Side-chain substitutions in a minibinder against a Streptomyces carrier domain

A protein surface that mixes carboxylates with exposed hydrophobic side chains poses an awkward chemical problem: a partner must cover the nonpolar groups while compensating any neighbouring charges that it strips of water. The target here, a carrier domain-containing protein from Streptomyces, presented such a surface along its helices and adjoining loops. Variants of a helical, 70-residue minibinder were ranked against this site, each being made from and compared with the best design so far, termed the incumbent. All structures and effects on binding were computed, and are presumably fair estimates rather than measurements.

Target sequence: MAEQLIVDALVRLIVRHFEMDPAQLSADSNLQHLGLDSIALAELLVVVEEETGIEVPLTDQAMPAGPEVTLAAVADYVARFTDESTRAVLHTLAAAPADVDA

Starting binder sequence: SPPTAQELMDLIRAFIELVRASPPEDRPFHERAYLAILDAFRSVVRRGASLEDRREIRRLIREARRAIQQ

Here is the predicted structure of the unmutated complex.
């Protein structure tokens, strides 16, 4: 199961950066069904790094790809690169009001 | 060598104009170039780009994505 902390942080970033309704986002949300293609996924991961410092590779073979990618799969990928210091940033991001734009 | 934040902003602005002037058939080339732009942004962030520069680059990246998807 994907770590809820990371899922919550991703939801905050998607709401802010892609201007999506948070009610439509959950761990099992399919990215393609949300209209987030492979270019938008790469963009999301770059925003994750910019906001959190988590160095997430864009070309790793384990990077989620294809029509079945869920938000949980993205969170699992991000988790591989998260450490103690970046986890503290994730807690701050996940706790922020959904409509805050930094 | 990787670009500075200002060089990246200039590159993205030029890229947006190129995409807007290009036929839809070029989209695969634009997508590959866009991924290189995203990788350059990661480099700029890792080298300590200012919040102001990162905010502007994020804005330009959104504009570039929209241009590709038009």
């Amino acid at each position: 199961m994907a770590e809820q902390l990371i899922v919550d942080a991703l939801v905050r970033l998607i709401v802010r950066h892609f201007e999506m309704d948070p009610a439509q986002l959950s761990a099992d949300s399919n990215l393609q069904h949300l209209g987030l293609d492979s270019i938008a996924l790469a963009e999301l991961l770059v925003v994750v790094e910019e906001e959190t410092g988590i160095e997430v590779p864009l070309t790793d073979q384990a990077m989620p790809a294809g029509p079945e990618v869920t938000l949980a799969a993205v969170a699992d990928y991000v988790a591989r690169f998260t450490d103690e210091s970046t986890r503290a940033v994730l807690h701050t991001l996940a706790a922020a009001p959904a409509d805050v734009d930094a | 060598s990787p670009p500075t934040a200002q060089e990246l902003m200039d590159l993205i602005r030029a890229f947006i104009e190129l995409v807007r002037a290009s036929p839809p058939e070029d989209r695969p080339f634009h997508e590959r170039a866009y991924l290189a732009i995203l990788d350059a942004f990661r480099s700029v962030v890792r080298r300590g780009a200012s919040l102001e520069d990162r905010r502007e680059i994020r804005r330009l990246i959104r504009e570039a994505r929209r241009a590709i998807q038009q």

In the starting model, the binder engaged the target through its second and third helices. Binder residues Tyr34, Leu38 and Phe41 together covered a strip formed by target Ile39, Ala42 and Val46, while surrounding binder arginines paired with target Asp37, Glu43, Glu49 and Glu50.

Trial 1 combined R46N in helix 2 with R54N in helix 3, and predicted affinity decreased. Binder Arg46 had formed a salt bridge with target Glu49 and rested against Glu55, whereas Asn46 only grazed Glu49. Binder Asn54 kept a hydrogen bond to target Glu50 in place of a salt bridge. Short, neutral amides probably complemented this acidic patch less well, although the two effects could not be separated.

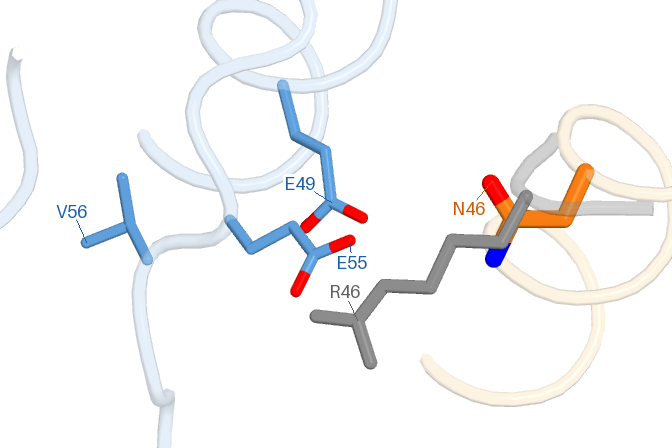
R46N beside target Glu49 and Glu55, with the old side chain in gray, the new one in orange and target residues in blue. Each close-up shows one of several predicted models, with close polar atoms joined by dashes; some don't hold up in repeat predictions, and the text doesn't count them.

In trial 2, R42A in helix 2 weakened the modelled interaction. Binder Arg42 had lain across target Val46, Glu49 and Leu58 and formed a salt bridge with Glu49. Alanine scarcely reached that glutamate, suggesting that the position benefited from both a long aliphatic stem and a terminal charge.

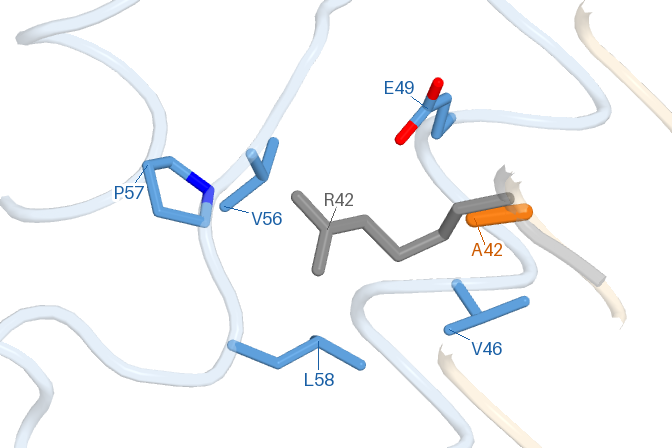
R42A with target Val46, Glu49 and Leu58.

Trial 3 paired F41D with R65H and produced a large predicted loss. On binder helix 2, Phe41 had covered target Val46 and Glu50, but aspartate made only marginal contact with Val46. On helix 3, His65 hydrogen-bonded to target Asp37 and Glu43 and touched Ile39 and Ala40, yet lacked the arginine's salt bridge to Glu43 and its contact with Phe18. Either substitution could have been responsible on this evidence alone.

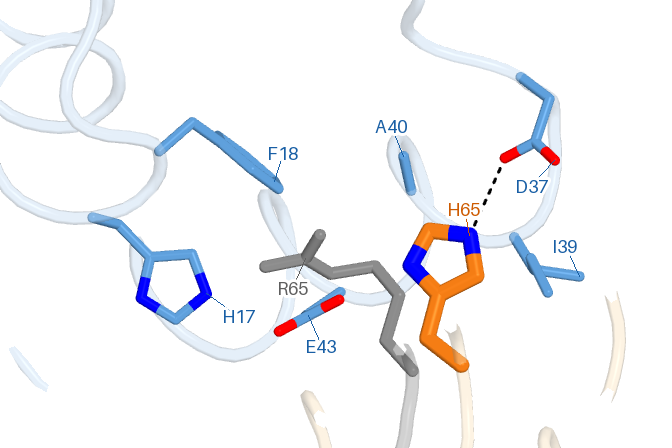
R65H among target Phe18, Asp37, Ile39, Ala40 and Glu43.

With L38V and R54N in trial 4, predicted affinity fell sharply. Binder Val38, in helix 2, still met target Ala42 and Val46 but no longer reached Glu43 as leucine had. Binder Asn54 again gave up the salt bridge to target Glu50. The shorter, branched valine may have filled the centre of the interface poorly, but its contribution was not isolated.

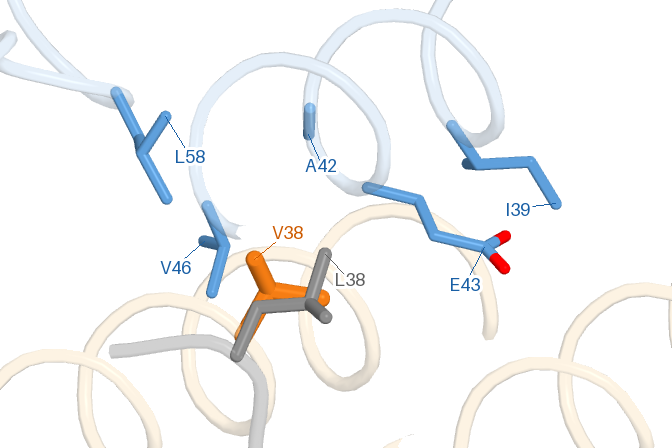
L38V facing target Ala42, Glu43 and Val46.

Trial 5 introduced R42W, and the modelled interaction became much weaker. The indole touched target Glu49 and donated a hydrogen bond to it, but the salt bridge and the contacts with target Val46 and Leu58 disappeared. A rigid, neutral ring apparently could not follow the path taken by the flexible arginine.

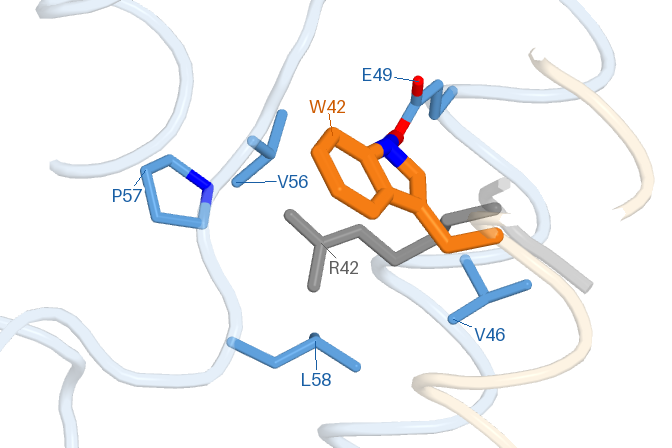
R42W with target Val46, Glu49 and Leu58.

Trial 6 introduced D39E in helix 2, and predicted affinity increased. Binder Asp39 had hardly reached Leu58 in a target loop, whereas glutamate, longer by a methylene group, settled against it. Binder Arg42 also gained a hydrogen bond to the backbone of target Val56. Because the charge was unchanged, added reach was the likely benefit. This variant became the incumbent.

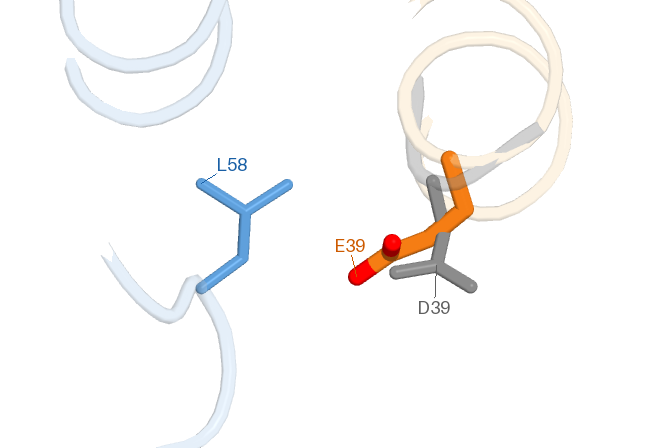
D39E next to target Leu58.

R42H, in trial 7, was expected to reduce affinity greatly. Like tryptophan, histidine touched and hydrogen-bonded to target Glu49. It lost the salt bridge, the contacts with target Val46 and Leu58, and the backbone hydrogen bond to Val56. A short and largely neutral ring seemed unable to connect the target's helix with its adjoining loop.

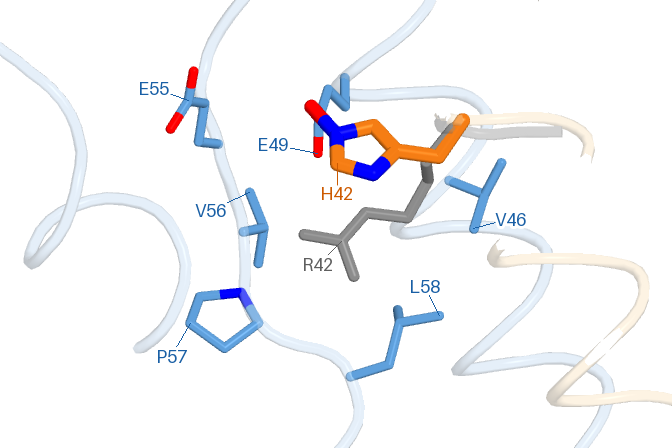
R42H with target Val46, Glu49, Val56 and Leu58.

In trial 8, R66D in helix 3 gave a predicted loss. In the incumbent, binder Arg66 formed a salt bridge with Glu19 in a target loop, while aspartate found no lasting partner. Binder Arg58 also came close to the like charge of target Arg16. Both changes pointed to poorer electrostatic matching.

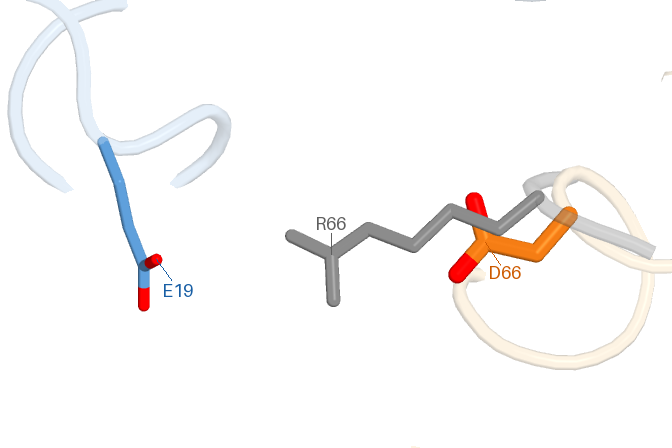
R66D and target Glu19.

In trial 9, R58K in helix 3 strengthened the modelled interaction. Lysine preserved the arginine's salt bridges to target Glu50 and Glu51 and its contacts with His17 and Glu50, and additionally lay against Val47. Binder Arg62 gained a hydrogen bond to the backbone of target His17. The slimmer cation may have fitted better between the target helices. R58K was carried forward with D39E.

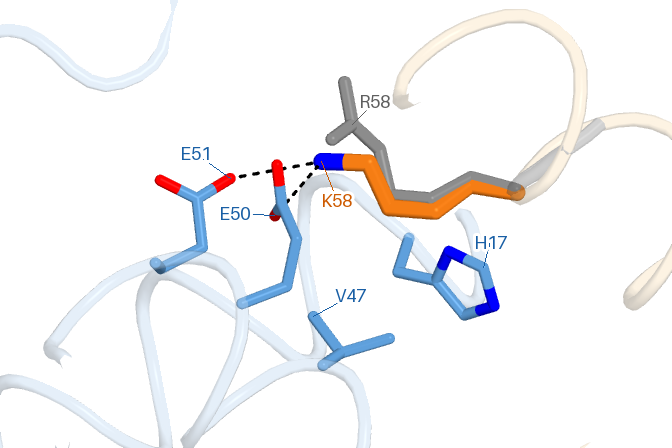
R58K among target His17, Val47, Glu50 and Glu51.

Trial 10 combined R46E and R65W, and predicted affinity decreased steeply. Binder Arg46 had paired with target Glu49 and Glu55, while binder Arg65 had paired with target Glu43 and lain over Phe18, Ile39 and Ala40. Neither replacement maintained contact, and the binder shifted on the target, losing the salt bridge from its Arg27 to target Asp37. Charge repulsion and the bulk of the indole were both plausible causes.

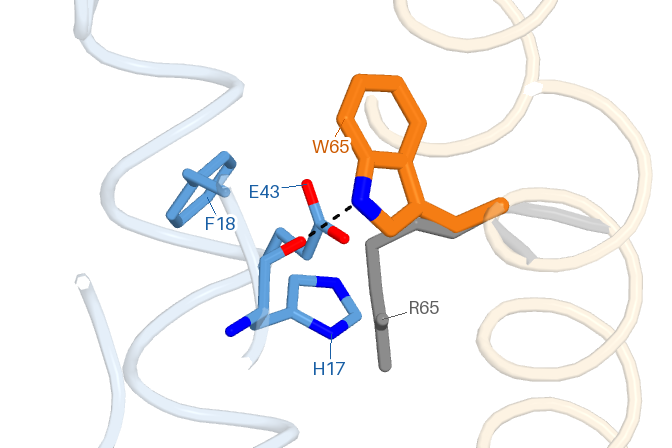
R65W near target His17, Phe18 and Glu43, with the old binder superimposed on the new pose.

Trial 11 tested R65V, which was expected to reduce affinity. Of the arginine's target partners, valine retained only Ile39. Binder Arg62 took over contact with target Phe18 and a salt bridge to Glu43, which may have cushioned the change, although binder Arg66 lost its pairing with target Glu19.

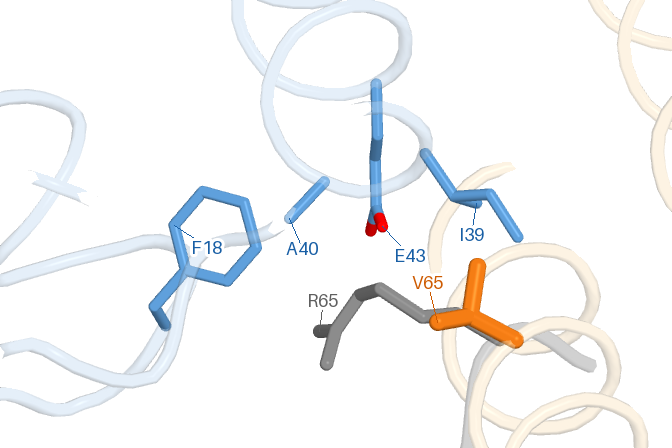
R65V with target Phe18, Ile39, Ala40 and Glu43.

F41Y, in trial 12, left predicted affinity essentially unchanged, and the incumbent was retained. Tyrosine covered target Val46 and Glu50 as phenylalanine had and added a hydrogen bond to Glu50. Any benefit may have been offset by losses elsewhere, including the salt bridge between binder Arg66 and target Glu19.

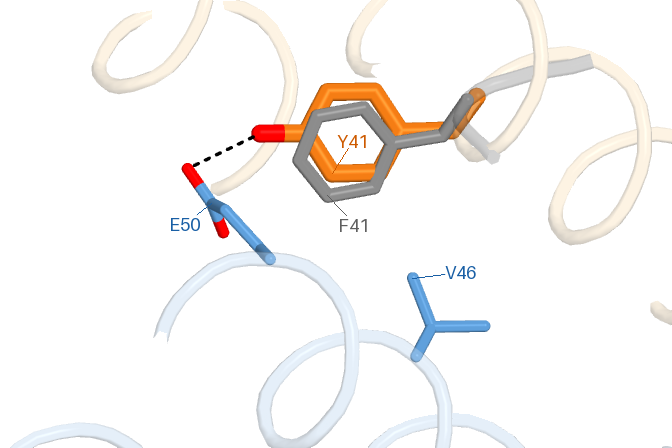
F41Y beside target Val46 and Glu50.

Trial 13 tested F41D alone, and the variant performed about as well as the incumbent in silico without replacing it. Aspartate gave up the ring's contacts with target Val46 and Glu50 and placed a like charge near Glu50, while binder Lys58 lost its salt bridge to target Glu51. The contacts did not explain this tolerance. The result suggested that R65H had driven the loss in trial 3, although the incumbent had since changed.

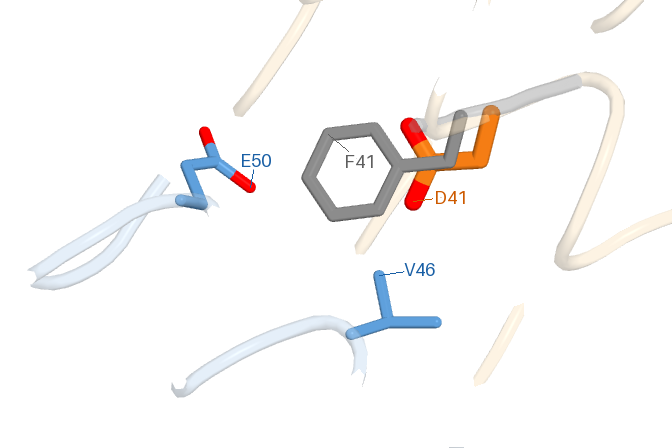
F41D beside target Val46 and Glu50.

Trial 14 joined K58R with Q69R in helix 3, and the variant underperformed by a wide margin in silico. Restoring binder Arg58 kept the salt bridges to target Glu50 and Glu51 but removed contact with His17 and Val47. Binder Arg69 replaced the glutamine's hydrogen bond to target Asp37 with a salt bridge. Reversing trial 9 probably contributed, but these contacts did not account for the size of the loss.

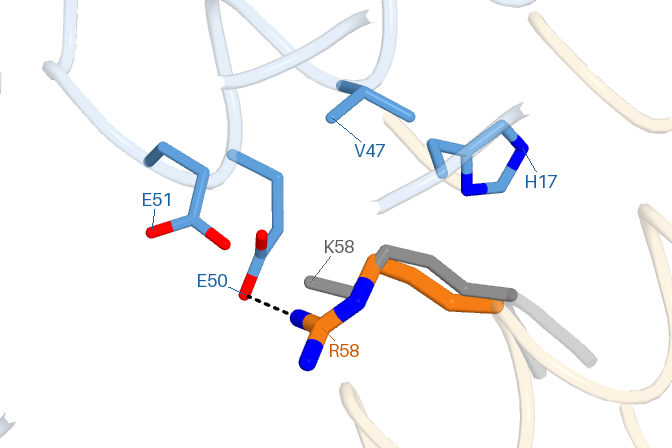
K58R among target His17, Val47, Glu50 and Glu51.

In trial 15, F15L and Y34F made no appreciable difference to the strength of the modelled interaction, and neither was kept. Binder position 15, in helix 1, had no persistent target contact with either side chain. In helix 2, Phe34 lost the tyrosine's hydrogen bond to target Glu43 but lay against both Ile39 and Glu43, suggesting that the hydroxyl was dispensable when the ring remained.

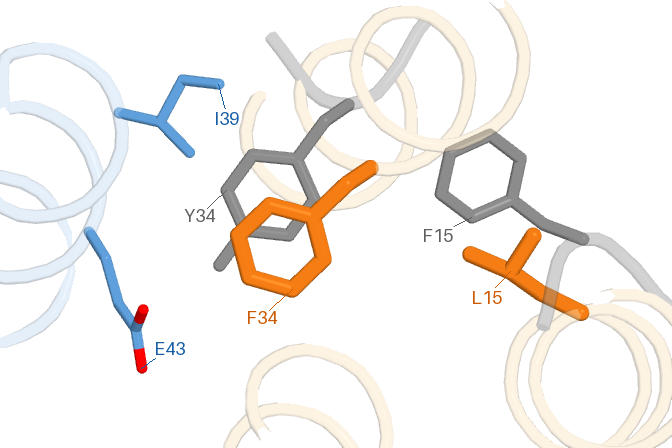
Y34F and F15L, with target Ile39 and Glu43.

Trial 16 combined F41V and R42K in helix 2 and yielded a predicted gain. Binder Val41 touched target Val46 but, unlike phenylalanine, not Glu50. Binder Lys42 preserved the arginine's contacts with target Val46 and Leu58, its salt bridge to Glu49 and its hydrogen bond to the Val56 backbone, and also lay along Glu49. Lysine thus offered the combination of reach and charge that alanine, tryptophan and histidine had lacked, although the gain could not be assigned to either substitution. Both entered the incumbent.

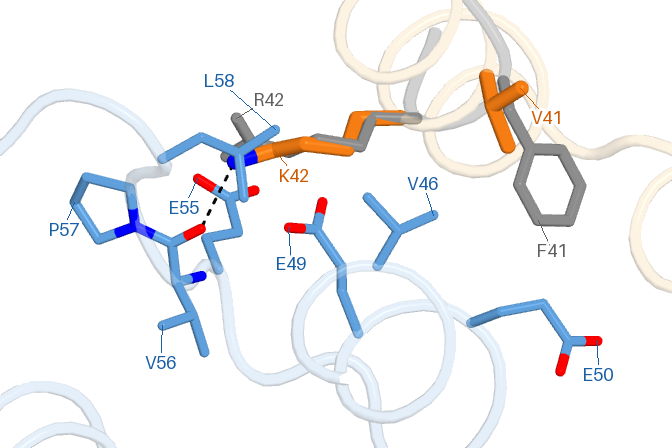
R42K and F41V with target Val46, Glu49, Glu50, Val56 and Leu58.

With V41M in trial 17, predicted affinity stayed about level, and valine was retained. Methionine kept the contact with target Val46 and restored one with Glu50, while binder Arg46 ceased to rest against target Glu55. In keeping with the other variants at binder position 41, covering Glu50 from there appeared to matter little.

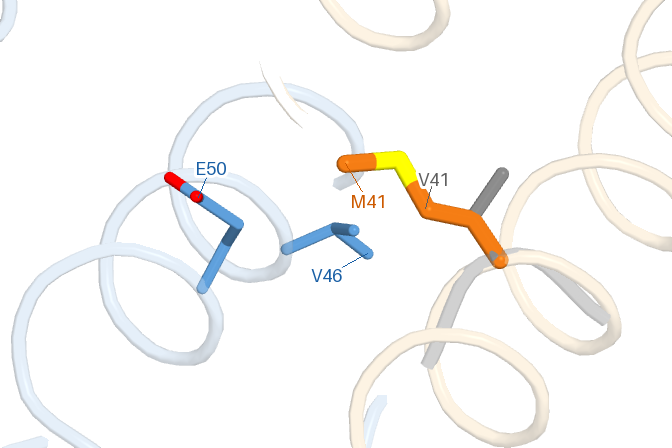
V41M beside target Val46 and Glu50.

Trial 18 introduced R65Q and gave a large predicted loss. Binder Arg65 had spanned target Phe18, Ile39 and Ala40 while pairing with Glu43. The glutamine variant could not be placed reliably on the target, so its contacts could not be interpreted. Loss of charge and reach was a plausible cause, though it did not explain why glutamine fared worse than valine had in an earlier incumbent.

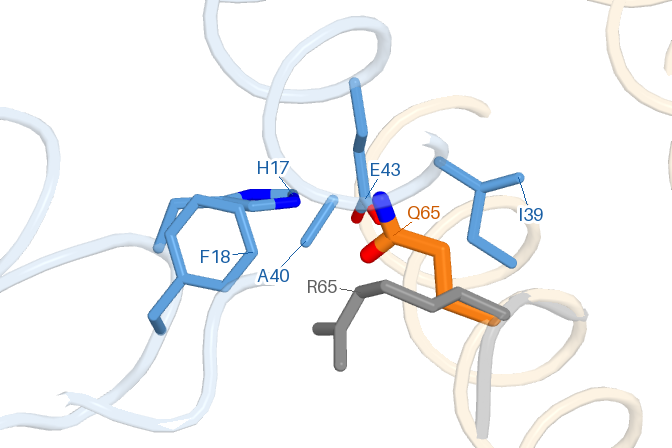
R65Q near target Phe18, Ile39, Ala40 and Glu43, with the variant superimposed on the earlier design's pose.

The best design overall was that of trial 16, which carried D39E, F41V, R42K and R58K. It far outperformed the starting design in silico, and its interface was predicted with confidence.

Final binder sequence: SPPTAQELMDLIRAFIELVRASPPEDRPFHERAYLAILEAVKSVVRRGASLEDRREIKRLIREARRAIQQ

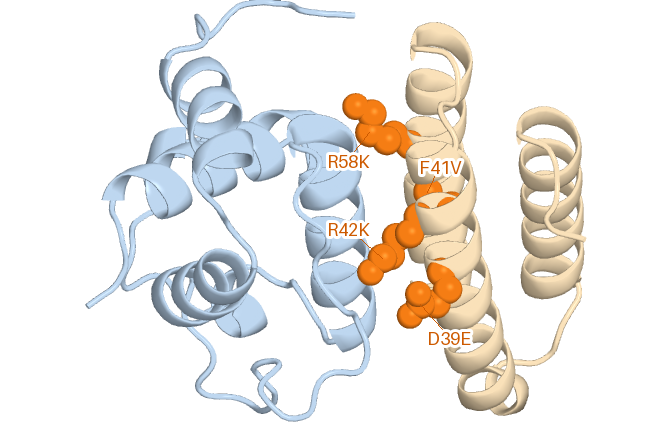
The final complex, with the target in pale blue, the binder in pale orange and the side chains that differ from the start as orange spheres.

Taken together, the predictions favored a nonpolar centre bordered by long, flexible cations, whose stems could cover hydrophobic residues while their tips reached carboxylates. The clearest preferences were at binder position 42, for lysine or arginine spanning target Val46, Glu49 and the loop containing Val56 and Leu58, and at position 65, for arginine lying over target Phe18 and pairing with Glu43. Lysine was preferred to arginine at binder position 58, beside target Val47, Glu50 and Glu51, and glutamate to aspartate at position 39, beside target Leu58. The predictions also supported keeping binder Arg66 and, from combined substitutions only, Leu38, Arg46 and Arg54.

Binder position 41 tolerated varied side chains, and position 34 appeared to accept either tyrosine or phenylalanine. The changes to avoid, according to the predictions, were short or aromatic replacements at positions 42 and 65, a neutral amide at position 65, and acidic residues in place of the cations that paired with the target's glutamates.